Replacements in a nanobody against 2-hydroxychromene-2-carboxylate isomerase

The target was 2-hydroxychromene-2-carboxylate isomerase from Gammaproteobacteria: MTSSIPKIIHYFDYKSPYAYLAQEEVFRLHVDTGQNVEWLPHTLDIPSFLGAAELDASGNDLIQTRNAHQWRRVKYSYMDCRREANRRGLTLRGPRKIFDSSVAHIGFLYAKQHGDFKNYHQLVFEQFWQRKLDIEDPTAIQSALQQSGIDANGFVKYLSRNGPDELRQIQQHAEASGVFGVPSYLIGDELFWGGEHIGHIRELSGLKPSGLELPGLKPPGLEQ

The starting nanobody, numbered sequentially along its chain, was: DVQLVESGGGLVQAGGSLRLSCAASGFDIALFRLYWGRQAPGKGREWVSGIRMILNRKAYASSVKGRFTISRDNAKNTLYLQMNNLKPEDTALYYCARKVSGADPFERKFYWGQGTQVTVSS

Folding the sequences together gives this model.
Amino acid sequence: MTSSIPKIIHYFDYKSPYAYLAQEEVFRLHVDTGQNVEWLPHTLDIPSFLGAAELDASGNDLIQTRNAHQWRRVKYSYMDCRREANRRGLTLRGPRKIFDSSVAHIGFLYAKQHGDFKNYHQLVFEQFWQRKLDIEDPTAIQSALQQSGIDANGFVKYLSRNGPDELRQIQQHAEASGVFGVPSYLIGDELFWGGEHIGHIRELSGLKPSGLELPGLKPPGLEQ
Amino acid sequence: DVQLVESGGGLVQAGGSLRLSCAASGFDIALFRLYWGRQAPGKGREWVSGIRMILNRKAYASSVKGRFTISRDNAKNTLYLQMNNLKPEDTALYYCARKVSGADPFERKFYWGQGTQVTVSS
């Protein structure tokens, strides 16, 4: 009757390529634990630790505060994520700027309150990483809610009233719990950062490996 | 119609302060990323500061960091730039901007105000 472990709080950010790549395994974990996952957004402040970069239509820097180390970290992250995306046949197209995902995250909170958020969650991740969705545009997010089967008539009101406060409270609690990056998982007071921990979390939940585990840093299909 | 109207410019001596305002209409400033930029005569546009939506995270060009503060008052739908310890090189036309939303979500077009002149004398 009672789960053997506390609820698994999963923190995500739509602008994180690692969170994008993790979403399938998180939904599988949710099903396999008997609905024991709680999704919460965590809006990363990328410029505070990786600097900011924004390009004009010709590719020239419009805003650039990123040092050489930050550039190497960003380049590695995209190379690493691209290897995994290619293995799975997924599209992962790096954006031309660091987007503010907070409006899209309020859209997630709205979807969660007004129906099943799964279609919205998948649609926003997929279209953002295909460069088809401006996650900063409230009208685009309202359309994503509607396309996901959610009655979005109340979204603009929610966005201008309760939504921001709810997002801020979630953000503050995550930071107080030690969350610094996504994807992450909080179980009781124990924090796991990174998708590689899903196998351990499954073991803690009394589950078998998912069968979707990565074989390592150089999976058999990457040479192709 | 999206409209941005700047005010608060003027003549000030070096070391002085000014507060610029950007009155917005046609949209809710709390929901959009907003910018201050400037343009000195004969020079290109220079990014000065930005404020992100919702969580109000702020960024500054290195030339103004520590001297300028961006803020907004959502009830008045107004963006501000507090400019302290002004220098002659801060002399420019100052304008606020908001990204244009559209069919190409990665298009980098902006609504711009007409600007307010800041002149810093020695």

Every structure and binding effect described here was predicted by computation, not measured.

The first step combined F32Y in the nanobody's CDR1 with D104G in CDR3, and predicted binding improved. The ring at 32 stayed against target P138. D104 had lacked a steady partner, whereas glycine grazed target D134, and nearby binder G102 gained a backbone hydrogen bond to target D137. Removing a negative charge beside these aspartates may have helped, though neither replacement was tested alone. Both went into the current lead.

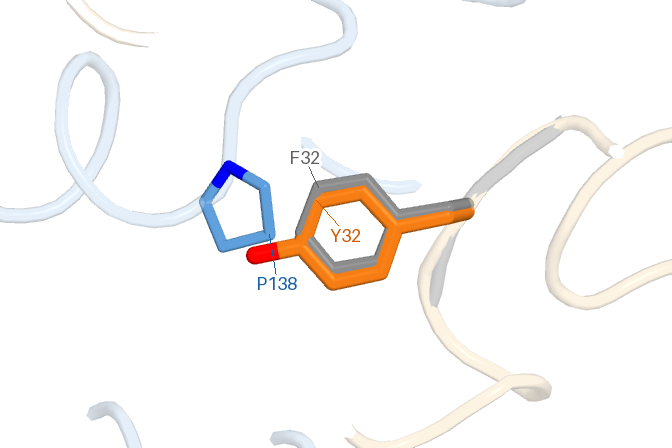
F32Y beside target P138, with the old side chain gray, the new one orange and target residues blue. Here and below, any dashes link polar atoms that lie close in one sampled model; the text goes by what most predictions agree on, which may be fewer bonds.

F106Y in CDR3 came next, and it greatly improved predicted binding. Phenylalanine had rested against target R96 and R131. Tyrosine kept both, added target F99 and hydrogen-bonded to the R96 backbone, so the site seems to suit a ring with a polar tip. The pose also shifted, easing a like-charge encounter between binder R33 and target K97. The replacement was kept.

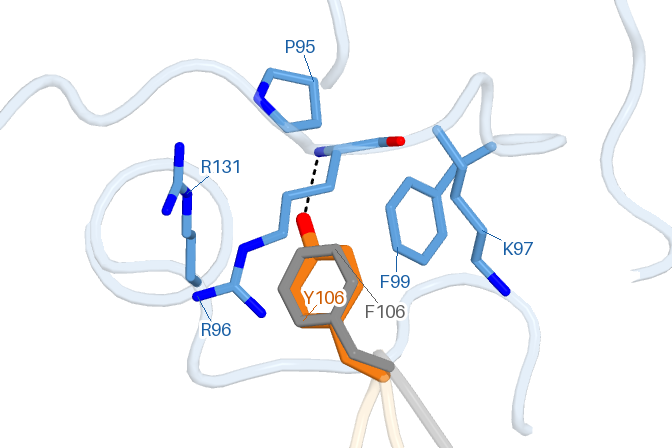
F106Y among target R96, F99 and R131.

With L31I in CDR1, predicted binding was essentially unchanged. Isoleucine touched target L159 and S160, as leucine had, and also reached P138. Elsewhere, binder R52 traded its salt bridge with target D45 for one with E136, which binder R33 lost. The current lead kept leucine.

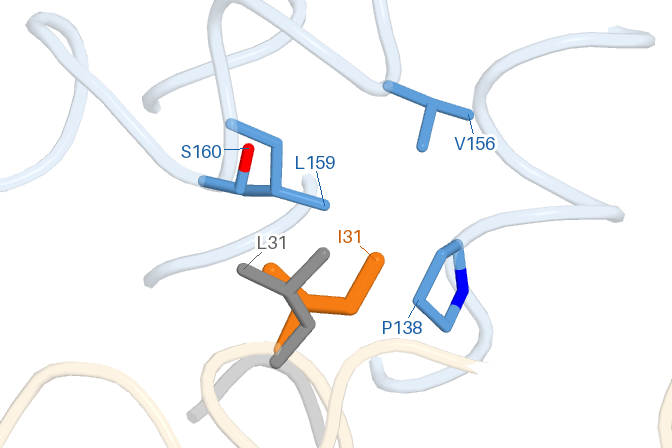
L31I near target P138, L159 and S160.

Pairing Y32W in CDR1 with S101Y in CDR3 left predicted binding about the same. Tryptophan simply preserved the contact with target P138. Serine had skimmed target D137 and T139, while tyrosine lay against D134, E136 and D137 and hydrogen-bonded to E136. Binder K99 lost its salt bridge to target D134, possibly cancelling that gain. Neither replacement was adopted.

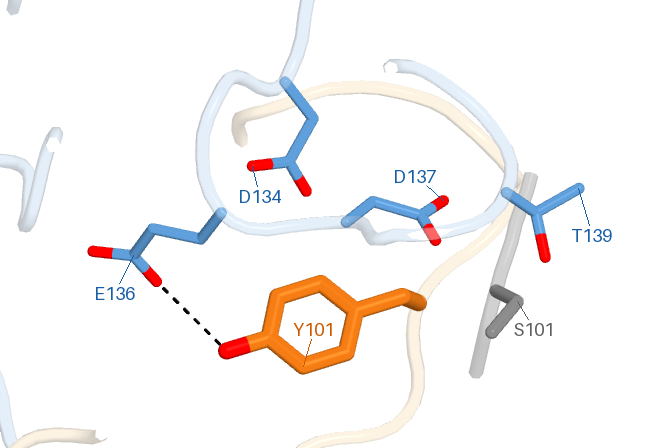
S101Y alongside target D134, E136 and D137.

The next step, S101I, made no appreciable difference to predicted binding. Isoleucine met target D137 more fully than serine had, but the pose moved and binder G102 lost its hydrogen bond to that residue. Extra bulk at 101 appeared to offer little, and serine stayed.

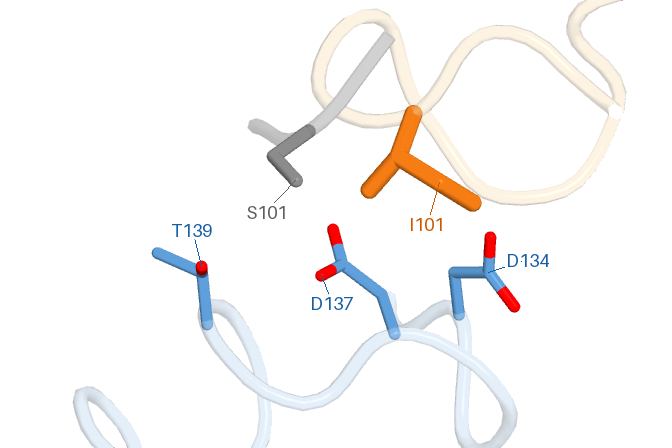
S101I near target D134, D137 and T139.

R52L in CDR2 and P105M in CDR3 together sharply reduced predicted binding. Leucine could not reproduce arginine's salt bridge to target D45 and hardly reached D100. Methionine retained proline's target neighbours, F99, K132, L133 and D134, and added F128 and R131. Either the lost positive charge or the loss of proline's backbone constraint could have been responsible, and both replacements were dropped.

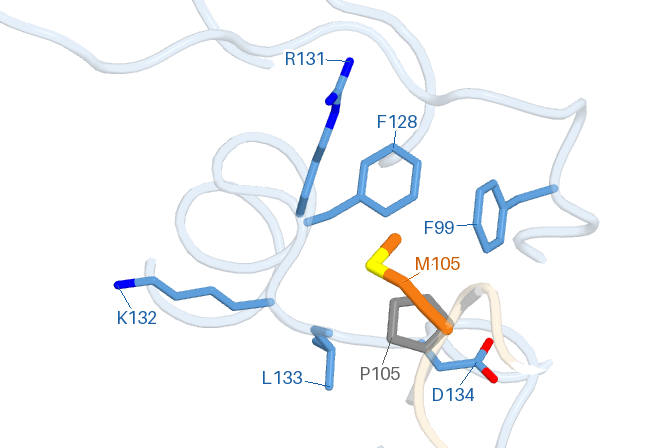
P105M among target F99, F128 and R131 through D134.

When Y32K was combined with P105L, predicted binding was greatly reduced. In the current lead, these positions met target P138 and the patch around F99, respectively. The variant could not be placed reliably on the target, so there were no new contacts to explain the result. It was discarded.

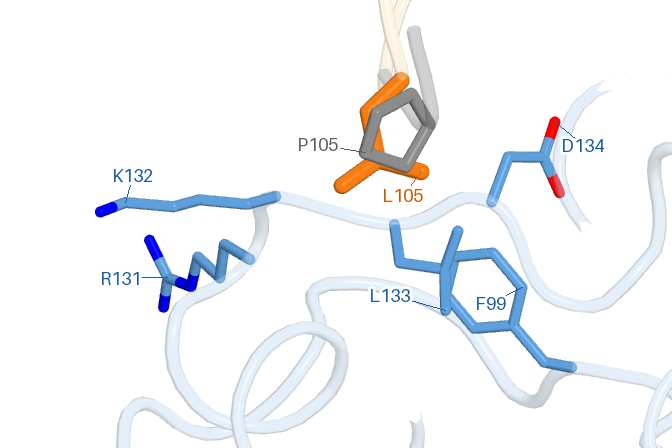
The P105L site with target F99 and R131 through D134.

The step pairing Y35L in CDR1 with M53D in CDR2 brought a large reduction in predicted binding. Leucine lost tyrosine's hydrogen bond to the target G59 backbone and found no stable partner. Methionine had lain against target D100 and E136, whereas aspartate put a negative charge beside D100. Repulsion was a plausible contributor, inseparable here from the loss at 35. The current lead stood.

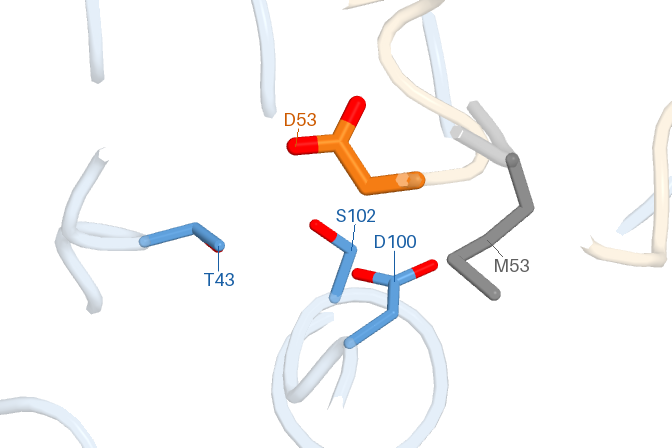
M53D near target T43, D100 and S102, with the old binder overlaid on the new pose.

P105K, made alone, strongly reduced predicted binding and was rejected. Of proline's target neighbours, lysine kept only a faint touch on D134, and binder Y106 lost its hydrogen bond to target R96. Every variant lacking P105 had fared badly, suggesting that its compact, rigid ring both fitted this patch and positioned the adjacent tyrosine.

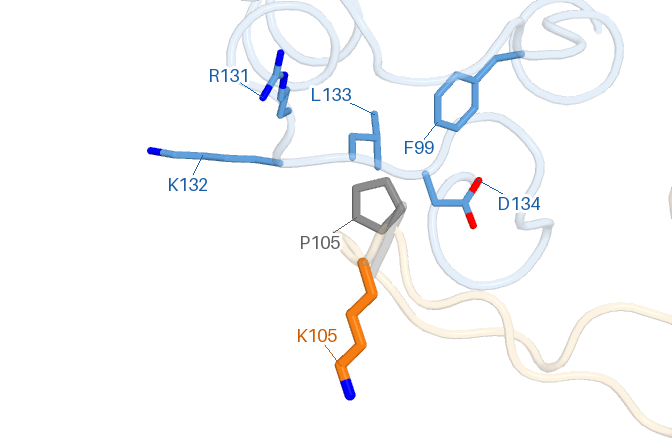
P105K with target F99, K132, L133 and D134.

After Y35Q in CDR1 and R57K in CDR2, predicted binding was reduced. Lysine preserved arginine's salt bridge to target D45, but glutamine, like leucine earlier, lost hold of target G59. That pointed toward the missing tyrosine, without ruling out a cost at 57. Neither replacement went forward.

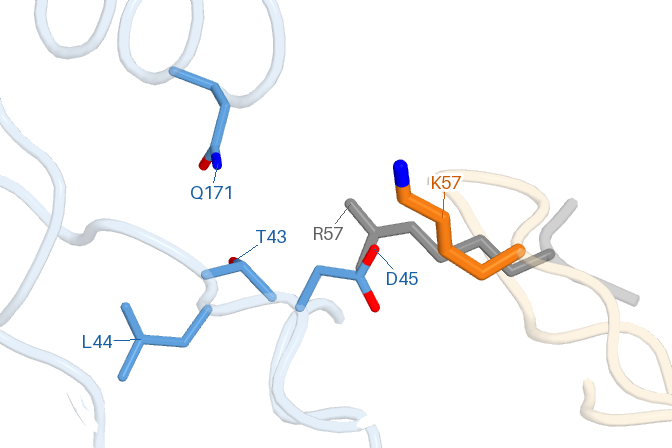
R57K beside target T43, L44 and D45.

The CDR1 replacement R33H reduced predicted binding substantially. Arginine had formed salt bridges with target D61 and E136. Histidine, shorter and mostly neutral, touched target D100 and hydrogen-bonded to E136, apparently a poor substitute for a long, charged side chain on this acidic surface. Binder R52 also lost its bridge to target D45. Arginine was retained.

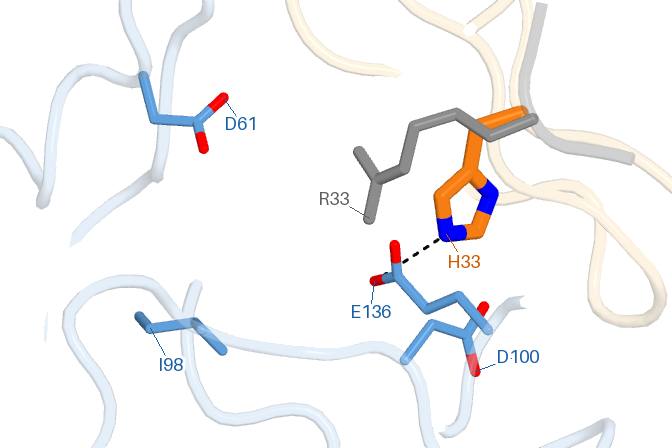
R33H among target D61, D100 and E136.

R108L in CDR3 followed, and predicted binding was reduced. Both side chains only brushed target S58, so the local contacts did not explain the result. The cost may have been indirect, since binder R33 and R52 lost their respective salt bridges to target E136 and D45. The current lead kept R108.

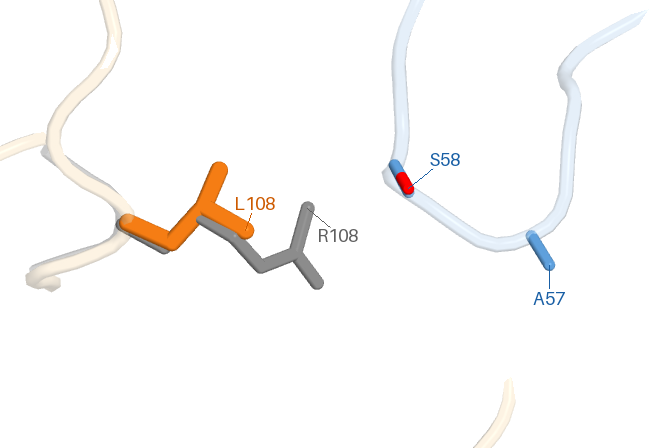
R108L next to target A57 and S58.

With M53A in CDR2, predicted binding improved. Alanine gave up methionine's contacts with target D100 and E136, but its backbone formed a hydrogen bond to target S102. A small, neutral side chain probably let the loop settle without the charge that aspartate had brought. This variant became the current lead.

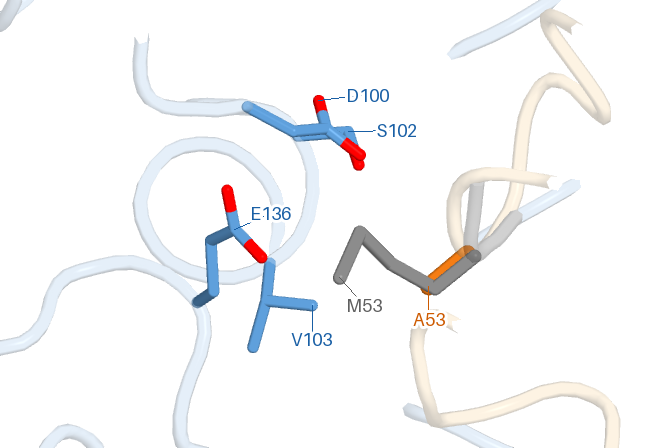
M53A near target D100, S102 and E136.

Combining R33P in CDR1 with N56G in CDR2 reduced predicted binding. Proline lost arginine's salt bridges to target D61 and E136, and the pose shifted, taking binder framework residue W47 away from target S58 and G59. Position 56 had no lasting contact before or after. Given the R33H result, losing arginine seemed the likelier cause. The pair was set aside.

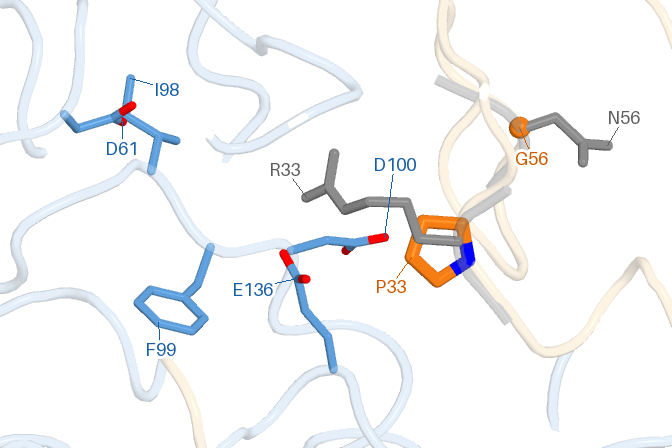
R33P and N56G with target D61, D100 and E136.

Two CDR2 replacements, G50V and R52K, jointly improved predicted binding. Valine supplied a hydrophobic side chain against target L55, which glycine had scarcely reached. Lysine kept the target D100 contact and the D61 salt bridge that arginine had by then acquired, while giving up D45. The added hydrophobic contact may have helped, but the two effects were not separated. Both joined the current lead.

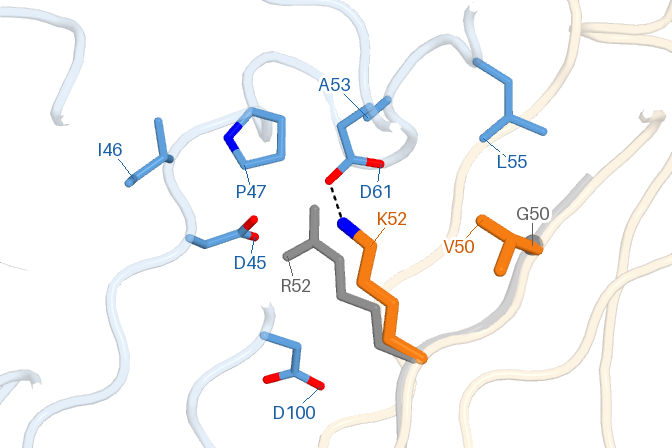
G50V and R52K among target D45, L55, D61 and D100.

L55S, in the nanobody's own CDR2, reduced predicted binding. Leucine had nestled against target T43, S102 and R168, whereas serine hydrogen-bonded to D100. Binder A53 and I54 lost their backbone hydrogen bonds to target S102 and R168, suggesting that leucine's bulk had helped seat the loop. Leucine stayed.

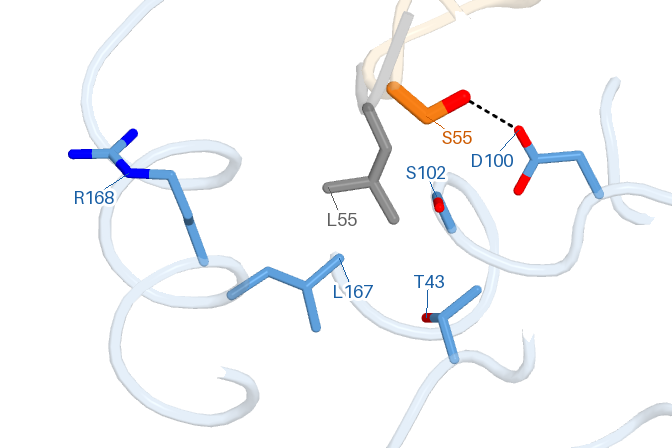
L55S near target T43, D100, S102 and R168.

The best design overall carried F32Y, G50V, R52K, M53A, D104G and F106Y. Its interface was confidently modelled, and predicted binding was greatly improved over the start.

Its sequence was: DVQLVESGGGLVQAGGSLRLSCAASGFDIALYRLYWGRQAPGKGREWVSVIKAILNRKAYASSVKGRFTISRDNAKNTLYLQMNNLKPEDTALYYCARKVSGAGPYERKFYWGQGTQVTVSS

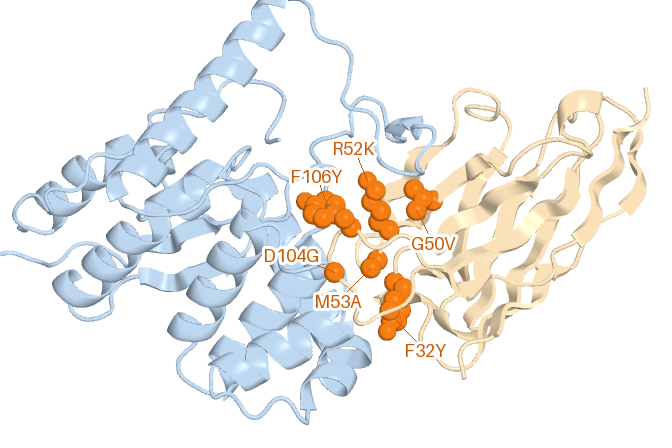
The final complex, with the target pale blue, the binder pale orange and side chains that differ from the start as orange spheres.

For this target, the predictions favored a CDR3 with proline at 105 and tyrosine at 106, fitted around target F99, with the tyrosine hydrogen-bonded to the R96 backbone. They also favored positive side chains facing the target's acids: binder R33 most clearly, toward E136, with K52, R57 and K99 paired to target D61, D45 and D134. In CDR2, the preferred pattern was a small, neutral residue at 53 and a hydrophobic one at 55, flanking the untested I54, which lay against target V103, I106 and P164. Valine at binder position 50 and tyrosine at 35 had support only from paired replacements. Extra bulk at 32 or 101 brought no predicted gain, and the predictions argued against replacing binder P105, R33 or R108, putting a small polar residue at 55 and, less certainly, placing an acid at 53 or removing the charge at 52.